# Redesigning a nanobody against a lupin cupin domain

A tryptophan, with its broad indole ring, marked one strand of the binding site on this target, an (S)-ureidoglycine aminohydrolase cupin domain-containing protein from Lupinus. Nothing here was measured experimentally: structures and outcomes alike were computed.

The target sequence, possibly one domain of the protein: MTISEINGVMIETQPPQSKLEMVGIKNWGVWESAPVKFTKTFTQAQVTAYIVEGKFNFTVEGNAETIELGVGDMANFPIDSIVTFDIIQPLKIRYLVEN

The starting nanobody: DVQLVESGGGLVQAGGSLRVSCAASGRTSSIYGMGWFRQAPGKEREFVAAIDLVNGDPYYADSVKGRFTISRDSAKNTVYLQMNSLKPEDTAVYYCAAGGSRYFFGGVPESEYDYWGQGTQVTVSS

Backbone model:
């Protein structure tokens, strides 16, 4: 279990099951995608994603570091972040949108 | 029950700019996103850009990031794609699509779109 931060994006690798239950992961939305590379700007809401299947890389604008997340990892993308996602395996996530 | 009409395609020299638009009509209250895909001859249709109609978040394919800008009319029934610094490889039929999801990464996979326009040709000459 590791918590880190890159340009405001909070990363938690392998959060314990007790945390997943506490945040109510089963009530989060579900999103799936085949491999694709795209850039999203988060303008009005932060998004927390938990990876159920697959993996992706991301890079936050203003930082050259590429971060890989896989099954069991969690990340929070804050308002005003500009993030390039590179989905490298068919992806399924649980996600929560907070204003 | 949603109709999409693209306009603004045409011929432009490399390095030039072009703006295409897509007007939605019908049961537009059921759409949460609109976007653009393109298909060059002999190639698969690919994602270009999309916008979330609820929160305004834009999404861009890596190949167009920094050159193309998606925006919307305040009435939310029309989206625009401003294409700057055009290259010959941007030559394609550009399709407007609507539907999508308010969920994370919404608007990128084709499966998120229920309605499609007929397409508008963009040709970039060298």
């Amino acid at each position: 279990m590791t918590i880190s931060e890159i340009n405001g994006v909070m990363i938690e690798t392998q959060p314990p099951q007790s945390k997943l239950e506490m945040v109510g992961i089963k009530n989060w939305g579900v999103w799936e995608s085949a491999p694709v590379k795209f850039t999203k700007t988060f303008t009005q809401a932060q998004v927390t994603a938990y990876i159920v299947e697959g993996k992706f890389n991301f890079t936050v604008e203003g930082n050259a570091e590429t971060i890989e997340l896989g099954v069991g990892d969690m990340a929070n993308f804050p308002i005003d972040s500009i993030v390039t996602f590179d989905i490298i395996q068919p992806l399924k996530i649980r996600y929560l949108v907070e204003n | 029950d949603v109709q999409l009409v693209e306009s603004g395609g045409g011929l432009v020299q490399a390095g030039g700019s072009l703006r295409v638009s897509c007007a939605a009509s019908g049961r537009t209250s059921s759409i949460y996103g609109m976007g653009w895909f393109r298909q060059a001859p002999g190639k698969e249709r690919e994602f270009v850009a999309a916008i979330d109609l609820v929160n305004g978040d834009p999404y861009y394919a890596d190949s167009v990031k920094g050159r193309f800008t998606i925006s919307r009319d305040s009435a939310k029934n029309t989206v625009y794609l401003q294409m700057n610094s055009l290259k010959p490889e941007d030559t394609a039929v550009y399709y407007c699509a609507a539907g999508g999801s308010r969920y994370f990464f919404g608007g990128v996979p084709e499966s998120e779109y229920d309605y499609w326009g007929q397409g508008t040709q963009v040709t970039v000459s060298s």

In the starting model, the binder's CDR2 and adjoining framework ran alongside target residues Lys37 to Gln44, pairing backbone to backbone. CDR3 lay against a hydrophobic surface including target Trp31, Phe38, Ile93 and Tyr95. Each round made replacements in the baseline, the best design so far.

## Round 1: D57E + F104L

D57E + F104L came out behind in the prediction. Binder Asp57 had formed a salt bridge with target Lys40, while binder Phe104 had rested against target Phe77, Ile93 and Tyr95, among others. Lengthening the acid or removing the ring could have been responsible, but the variant could not be placed reliably.

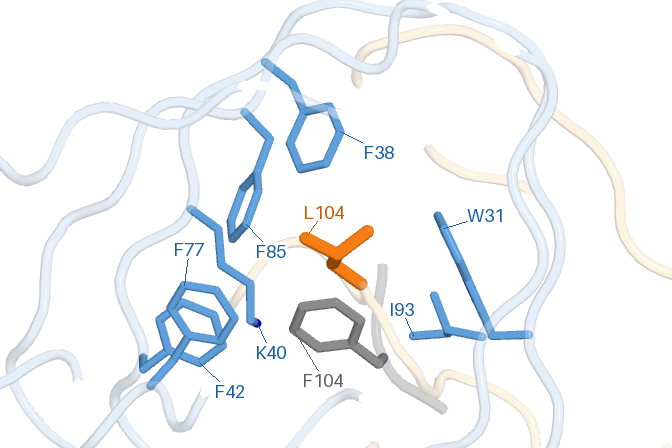
F104L, with the old side chain gray, the new one orange, and target residues including Phe77, Phe85 and Ile93 blue. These views use one predicted model apiece and draw its polar contacts as dashes; the text goes by what most predictions agree on, which may be fewer bonds.

## Round 2: P58S + V108I

P58S + V108I was inferior by the score. Binder Pro58 had paired its backbone with target Thr41, and binder Val108 had touched target Val36 and Phe38. With two changes and an uncertain pose, added flexibility in CDR2 could not be separated from added bulk in CDR3.

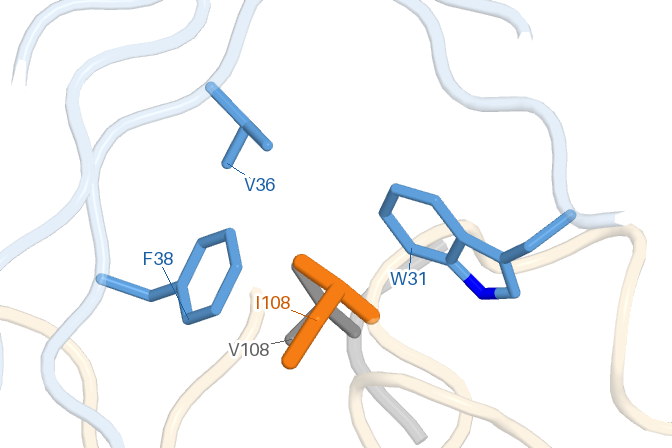
V108I beside target Trp31, Val36 and Phe38.

## Round 3: V108W

V108W gave a poorer predicted binder. No dependable pose emerged, and the indole may have been too large for the space valine had occupied against target Val36 and Phe38.

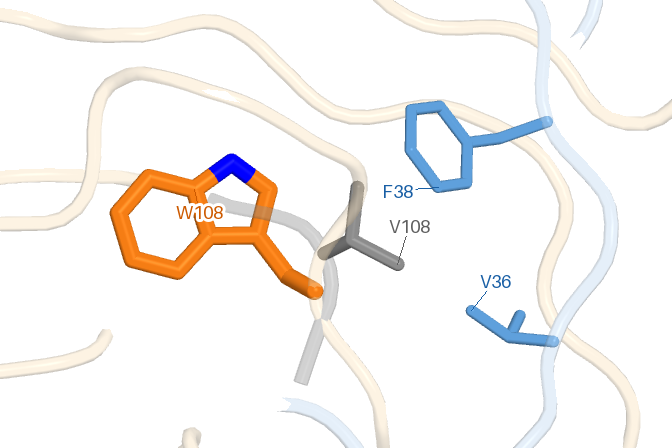
V108W with target Val36 and Phe38.

## Round 4: P109E

With P109E, the modelled interface improved, and this became the baseline. The CDR3 proline had leaned on target Trp31. Glutamate instead hydrogen-bonded to target Ser33 and the backbone of Ala34, which a proline side chain cannot do.

Target Trp31 also gained a contact with binder Val108 and a hydrogen bond with binder Glu112. The benefit probably combined the new polar anchor with a resettling of the loop.

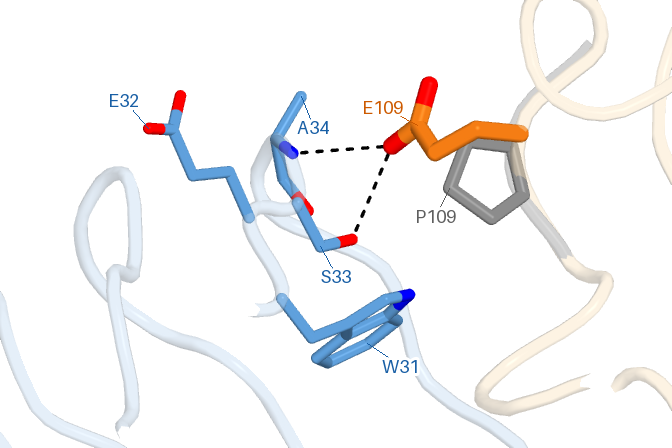
P109E near target Trp31, Glu32, Ser33 and Ala34.

## Round 5: F105V

F105V was predicted to be strongly deleterious. In the baseline, this CDR3 phenylalanine reached target Trp31, Val47, Ile93 and Tyr95. Valine kept the aromatic neighbours but lost Val47 and Ile93, suggesting that it was too short to fill the hydrophobic patch.

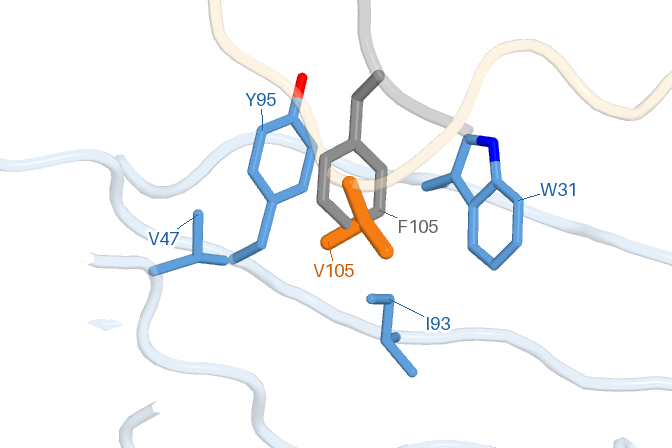
F105V among target Trp31, Val47, Ile93 and Tyr95.

## Round 6: D57R

D57R came out far behind in the prediction. Besides its salt bridge to target Lys40, the CDR2 aspartate had hydrogen-bonded to both the side chain and backbone of target Thr43. Arginine yielded no convincing pose, plausibly because it removed those acceptors and brought positive charge toward the lysine.

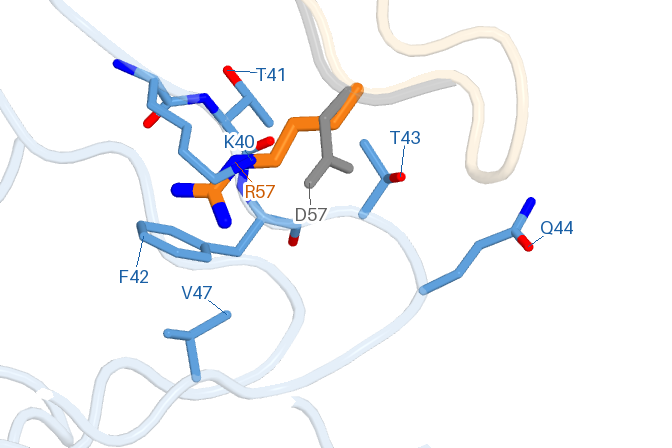
D57R laid onto the earlier design's pose, near target Lys40, Phe42 and Thr43.

## Round 7: D57T

D57T was also far inferior by the score, and its placement was uncertain. Threonine can form hydrogen bonds but has no charge to pair with target Lys40, so being small and polar was apparently not enough.

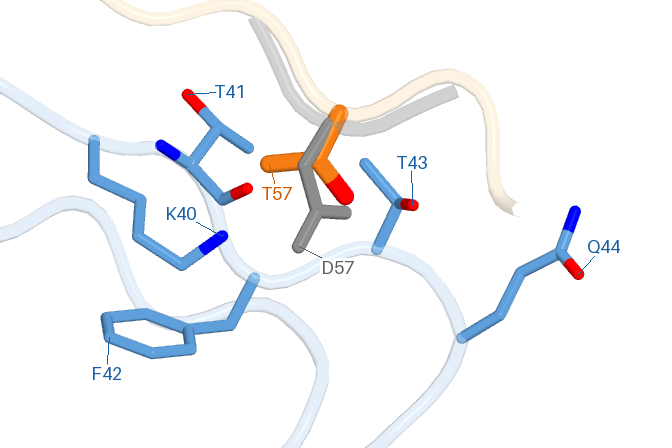
D57T superimposed on the earlier design's pose, with target Lys40 through Gln44.

## Round 8: F105Y + E109R

F105Y + E109R produced a much poorer predicted binder, without a trustworthy pose. Tyrosine added a hydroxyl where phenylalanine had met target Val47 and Ile93, while arginine removed the carboxylate bonded to target Ser33 and Ala34. Either could have been costly.

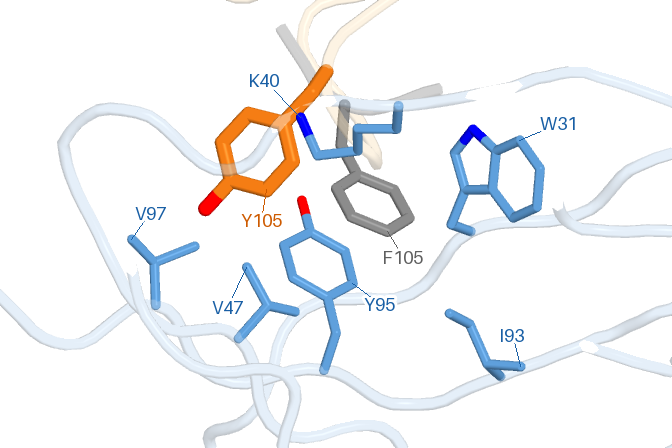
F105Y with target residues including Trp31, Val47, Ile93 and Tyr95.

## Round 9: F105I

The modelled interface deteriorated with F105I, though less severely than with valine. Isoleucine likewise touched target Trp31 and Tyr95 while missing Val47 and Ile93. Its extra carbon may have softened the loss, but the contacts did not explain the difference.

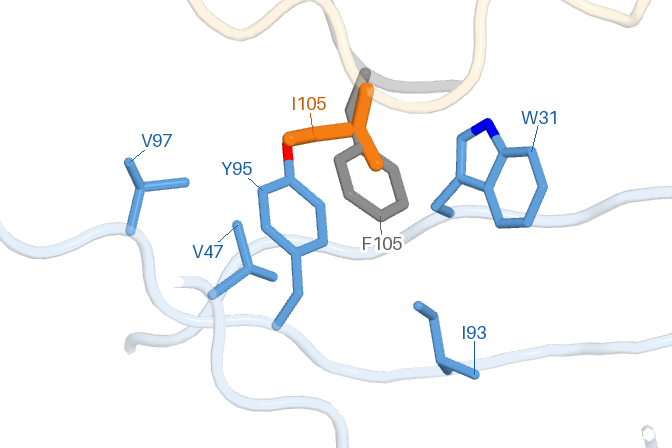
F105I amid target Trp31, Val47, Ile93, Tyr95 and Val97.

## Round 10: D57G

D57G was predicted to be highly deleterious, and the pose was unresolved. Glycine left no side chain to engage target Lys40 or Thr43. Together with arginine and threonine, it pointed to the missing carboxylate as the likely common problem.

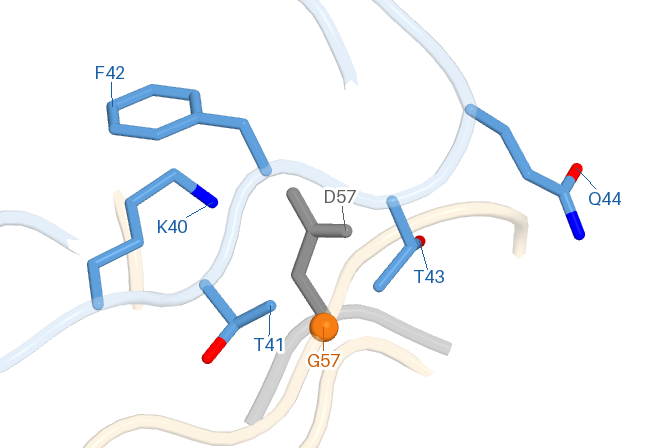
D57G overlaid on the earlier design's pose, alongside target Lys40 through Gln44.

## Round 11: G56P

G56P fell far behind in the prediction. Binder Gly56 had only grazed target Thr43, so contacts offered little explanation, and the variant found no reliable pose. Proline's restricted backbone may have distorted CDR2 just before binder Asp57.

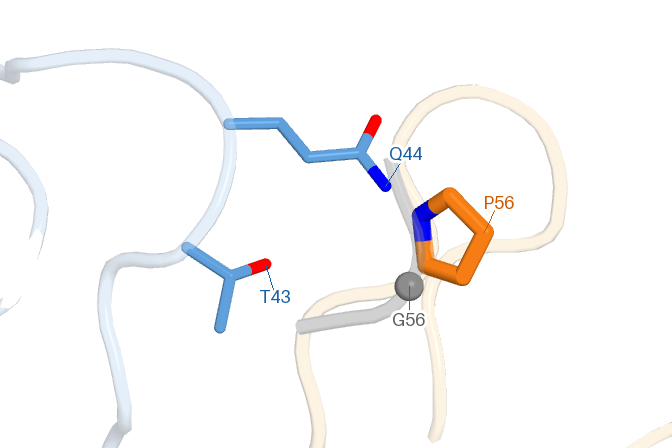
G56P next to target Thr43 and Gln44.

## Round 12: P58T + E110P

P58T + E110P came out ahead in the prediction, and both joined P109E in the baseline. Binder Thr58 kept the backbone pairing with target Thr41 and added a hydrogen bond from its backbone to that residue's side chain, perhaps using the amide hydrogen that proline lacks.

Binder position 110 had no lasting target contact before or after, although proline might have stiffened CDR3. Neither replacement was tried alone, so neither could be given the credit.

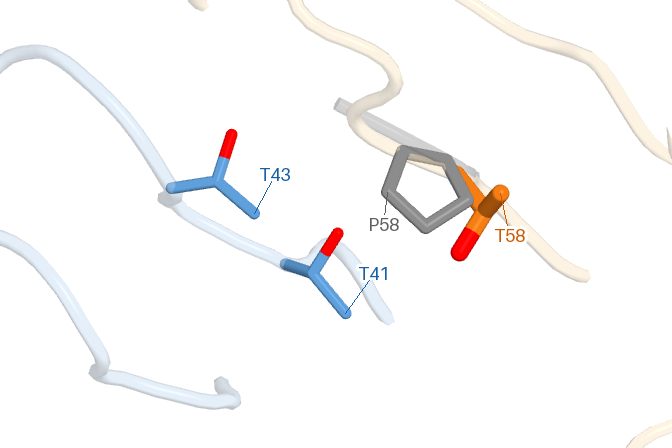
P58T beside target Thr41 and Thr43.

## Round 13: E109R + E112L

By the score, E109R + E112L was far inferior. It removed the CDR3 carboxylates that had hydrogen-bonded to target Ser33, Ala34 and Trp31, and the binder's position became uncertain. That polar network seemed important, though each glutamate's share remained unknown.

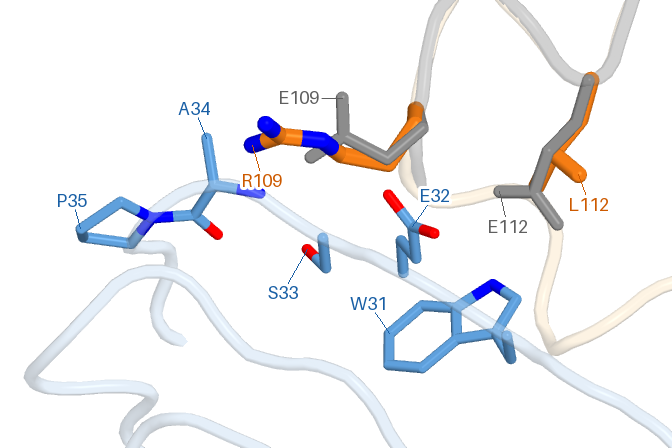
E109R + E112L laid onto the earlier design's pose, with target Trp31 through Pro35.

## Round 14: G106S

G106S made a much poorer predicted binder, with no well-defined pose. Binder Gly106 had merely brushed target Trp31, so lost contacts hardly accounted for the result. CDR3 may have needed glycine's backbone angles or had no room for a side chain.

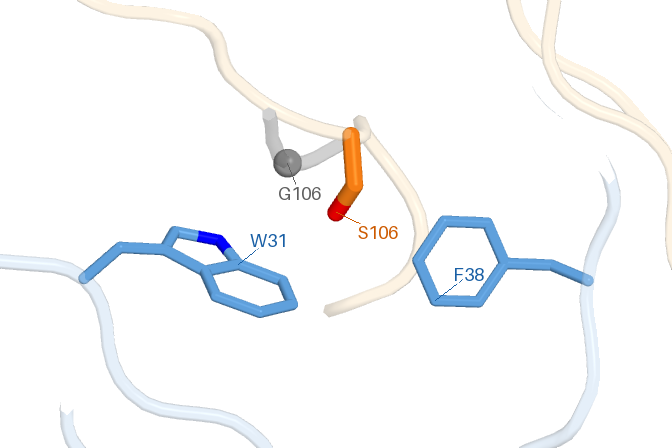
G106S near target Trp31 and Phe38.

## Round 15: N55L

N55L was predicted to be strongly beneficial and was carried forward. The CDR2 asparagine had rested on target Gln44, with a backbone hydrogen bond to target Thr43. Leucine kept that bond, added another from its backbone to Gln44, and settled against target Ala45, whose methyl group plausibly suited a nonpolar partner.

Elsewhere, binder Tyr103 took over contact with target Val97 from binder Phe104, which also lost a backbone hydrogen bond to target Lys40. Binder Asp57 stopped packing against target Thr43 but kept its hydrogen bonds. The gain may thus have involved a wider adjustment.

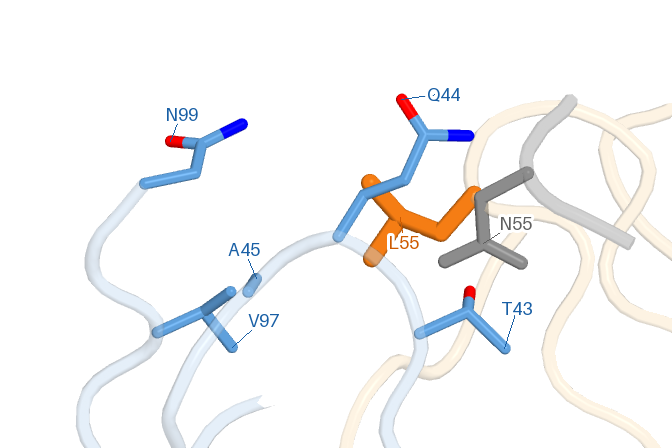
N55L with target Thr43, Gln44, Ala45, Val97 and Asn99.

## Round 16: F105Q + E109Y

With F105Q + E109Y, the modelled interface deteriorated sharply. Binder Phe105 had nestled against target Trp31, Phe85 and Ile93, whereas glutamine made only a backbone hydrogen bond to Trp31. Binder Tyr109 preserved the bonds to target Ser33 and Ala34, but binder Val108 and Glu112 lost their hold on target Trp31. Lost hydrophobic packing was a plausible cause, though the replacements were not separated.

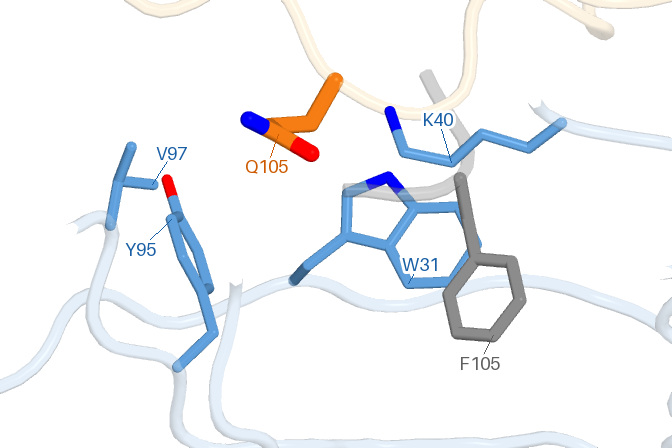
F105Q with the old binder laid onto the new pose, near target Trp31, Lys40, Tyr95 and Val97.

## The final design

The best design combined N55L + P58T + P109E + E110P. It came out far ahead of the start in the prediction, with a confidently modelled interface.

Its sequence: DVQLVESGGGLVQAGGSLRVSCAASGRTSSIYGMGWFRQAPGKEREFVAAIDLVLGDTYYADSVKGRFTISRDSAKNTVYLQMNSLKPEDTAVYYCAAGGSRYFFGGVEPSEYDYWGQGTQVTVSS

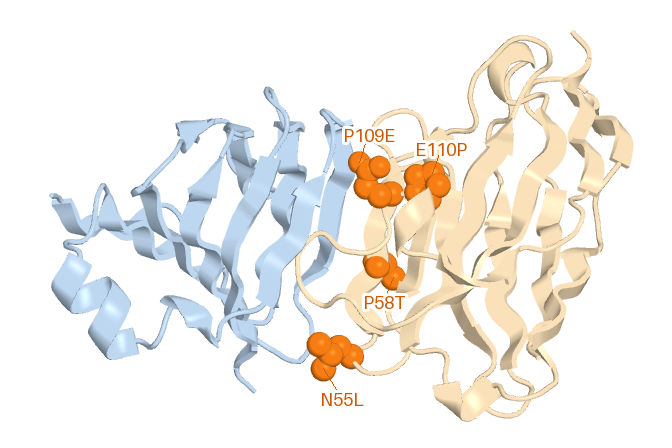
The final complex, with the target pale blue, the binder pale orange, and side chains that differ from the start as orange spheres.

## What this target wants from a binder

Along target Lys37 to Ala45, the predictions favored backbone pairing through binder Thr58, Tyr60 and Asp62, a short acid at binder position 57 for target Lys40 and Thr43, and leucine at binder position 55 against target Ala45.

In the binder's CDR3, they favored phenylalanine at 105 for the hydrophobic patch, compact valine at 108, and glutamates at 109 and 112 to hydrogen-bond with target Ser33, Ala34 and Trp31.

The binder changes to avoid, by these predictions, were removing the carboxylate at 57, trading the ring at 105 for a smaller branched side chain, placing tryptophan at 108, and replacing Gly56 with proline or Gly106 with serine, however little those glycines touched the target.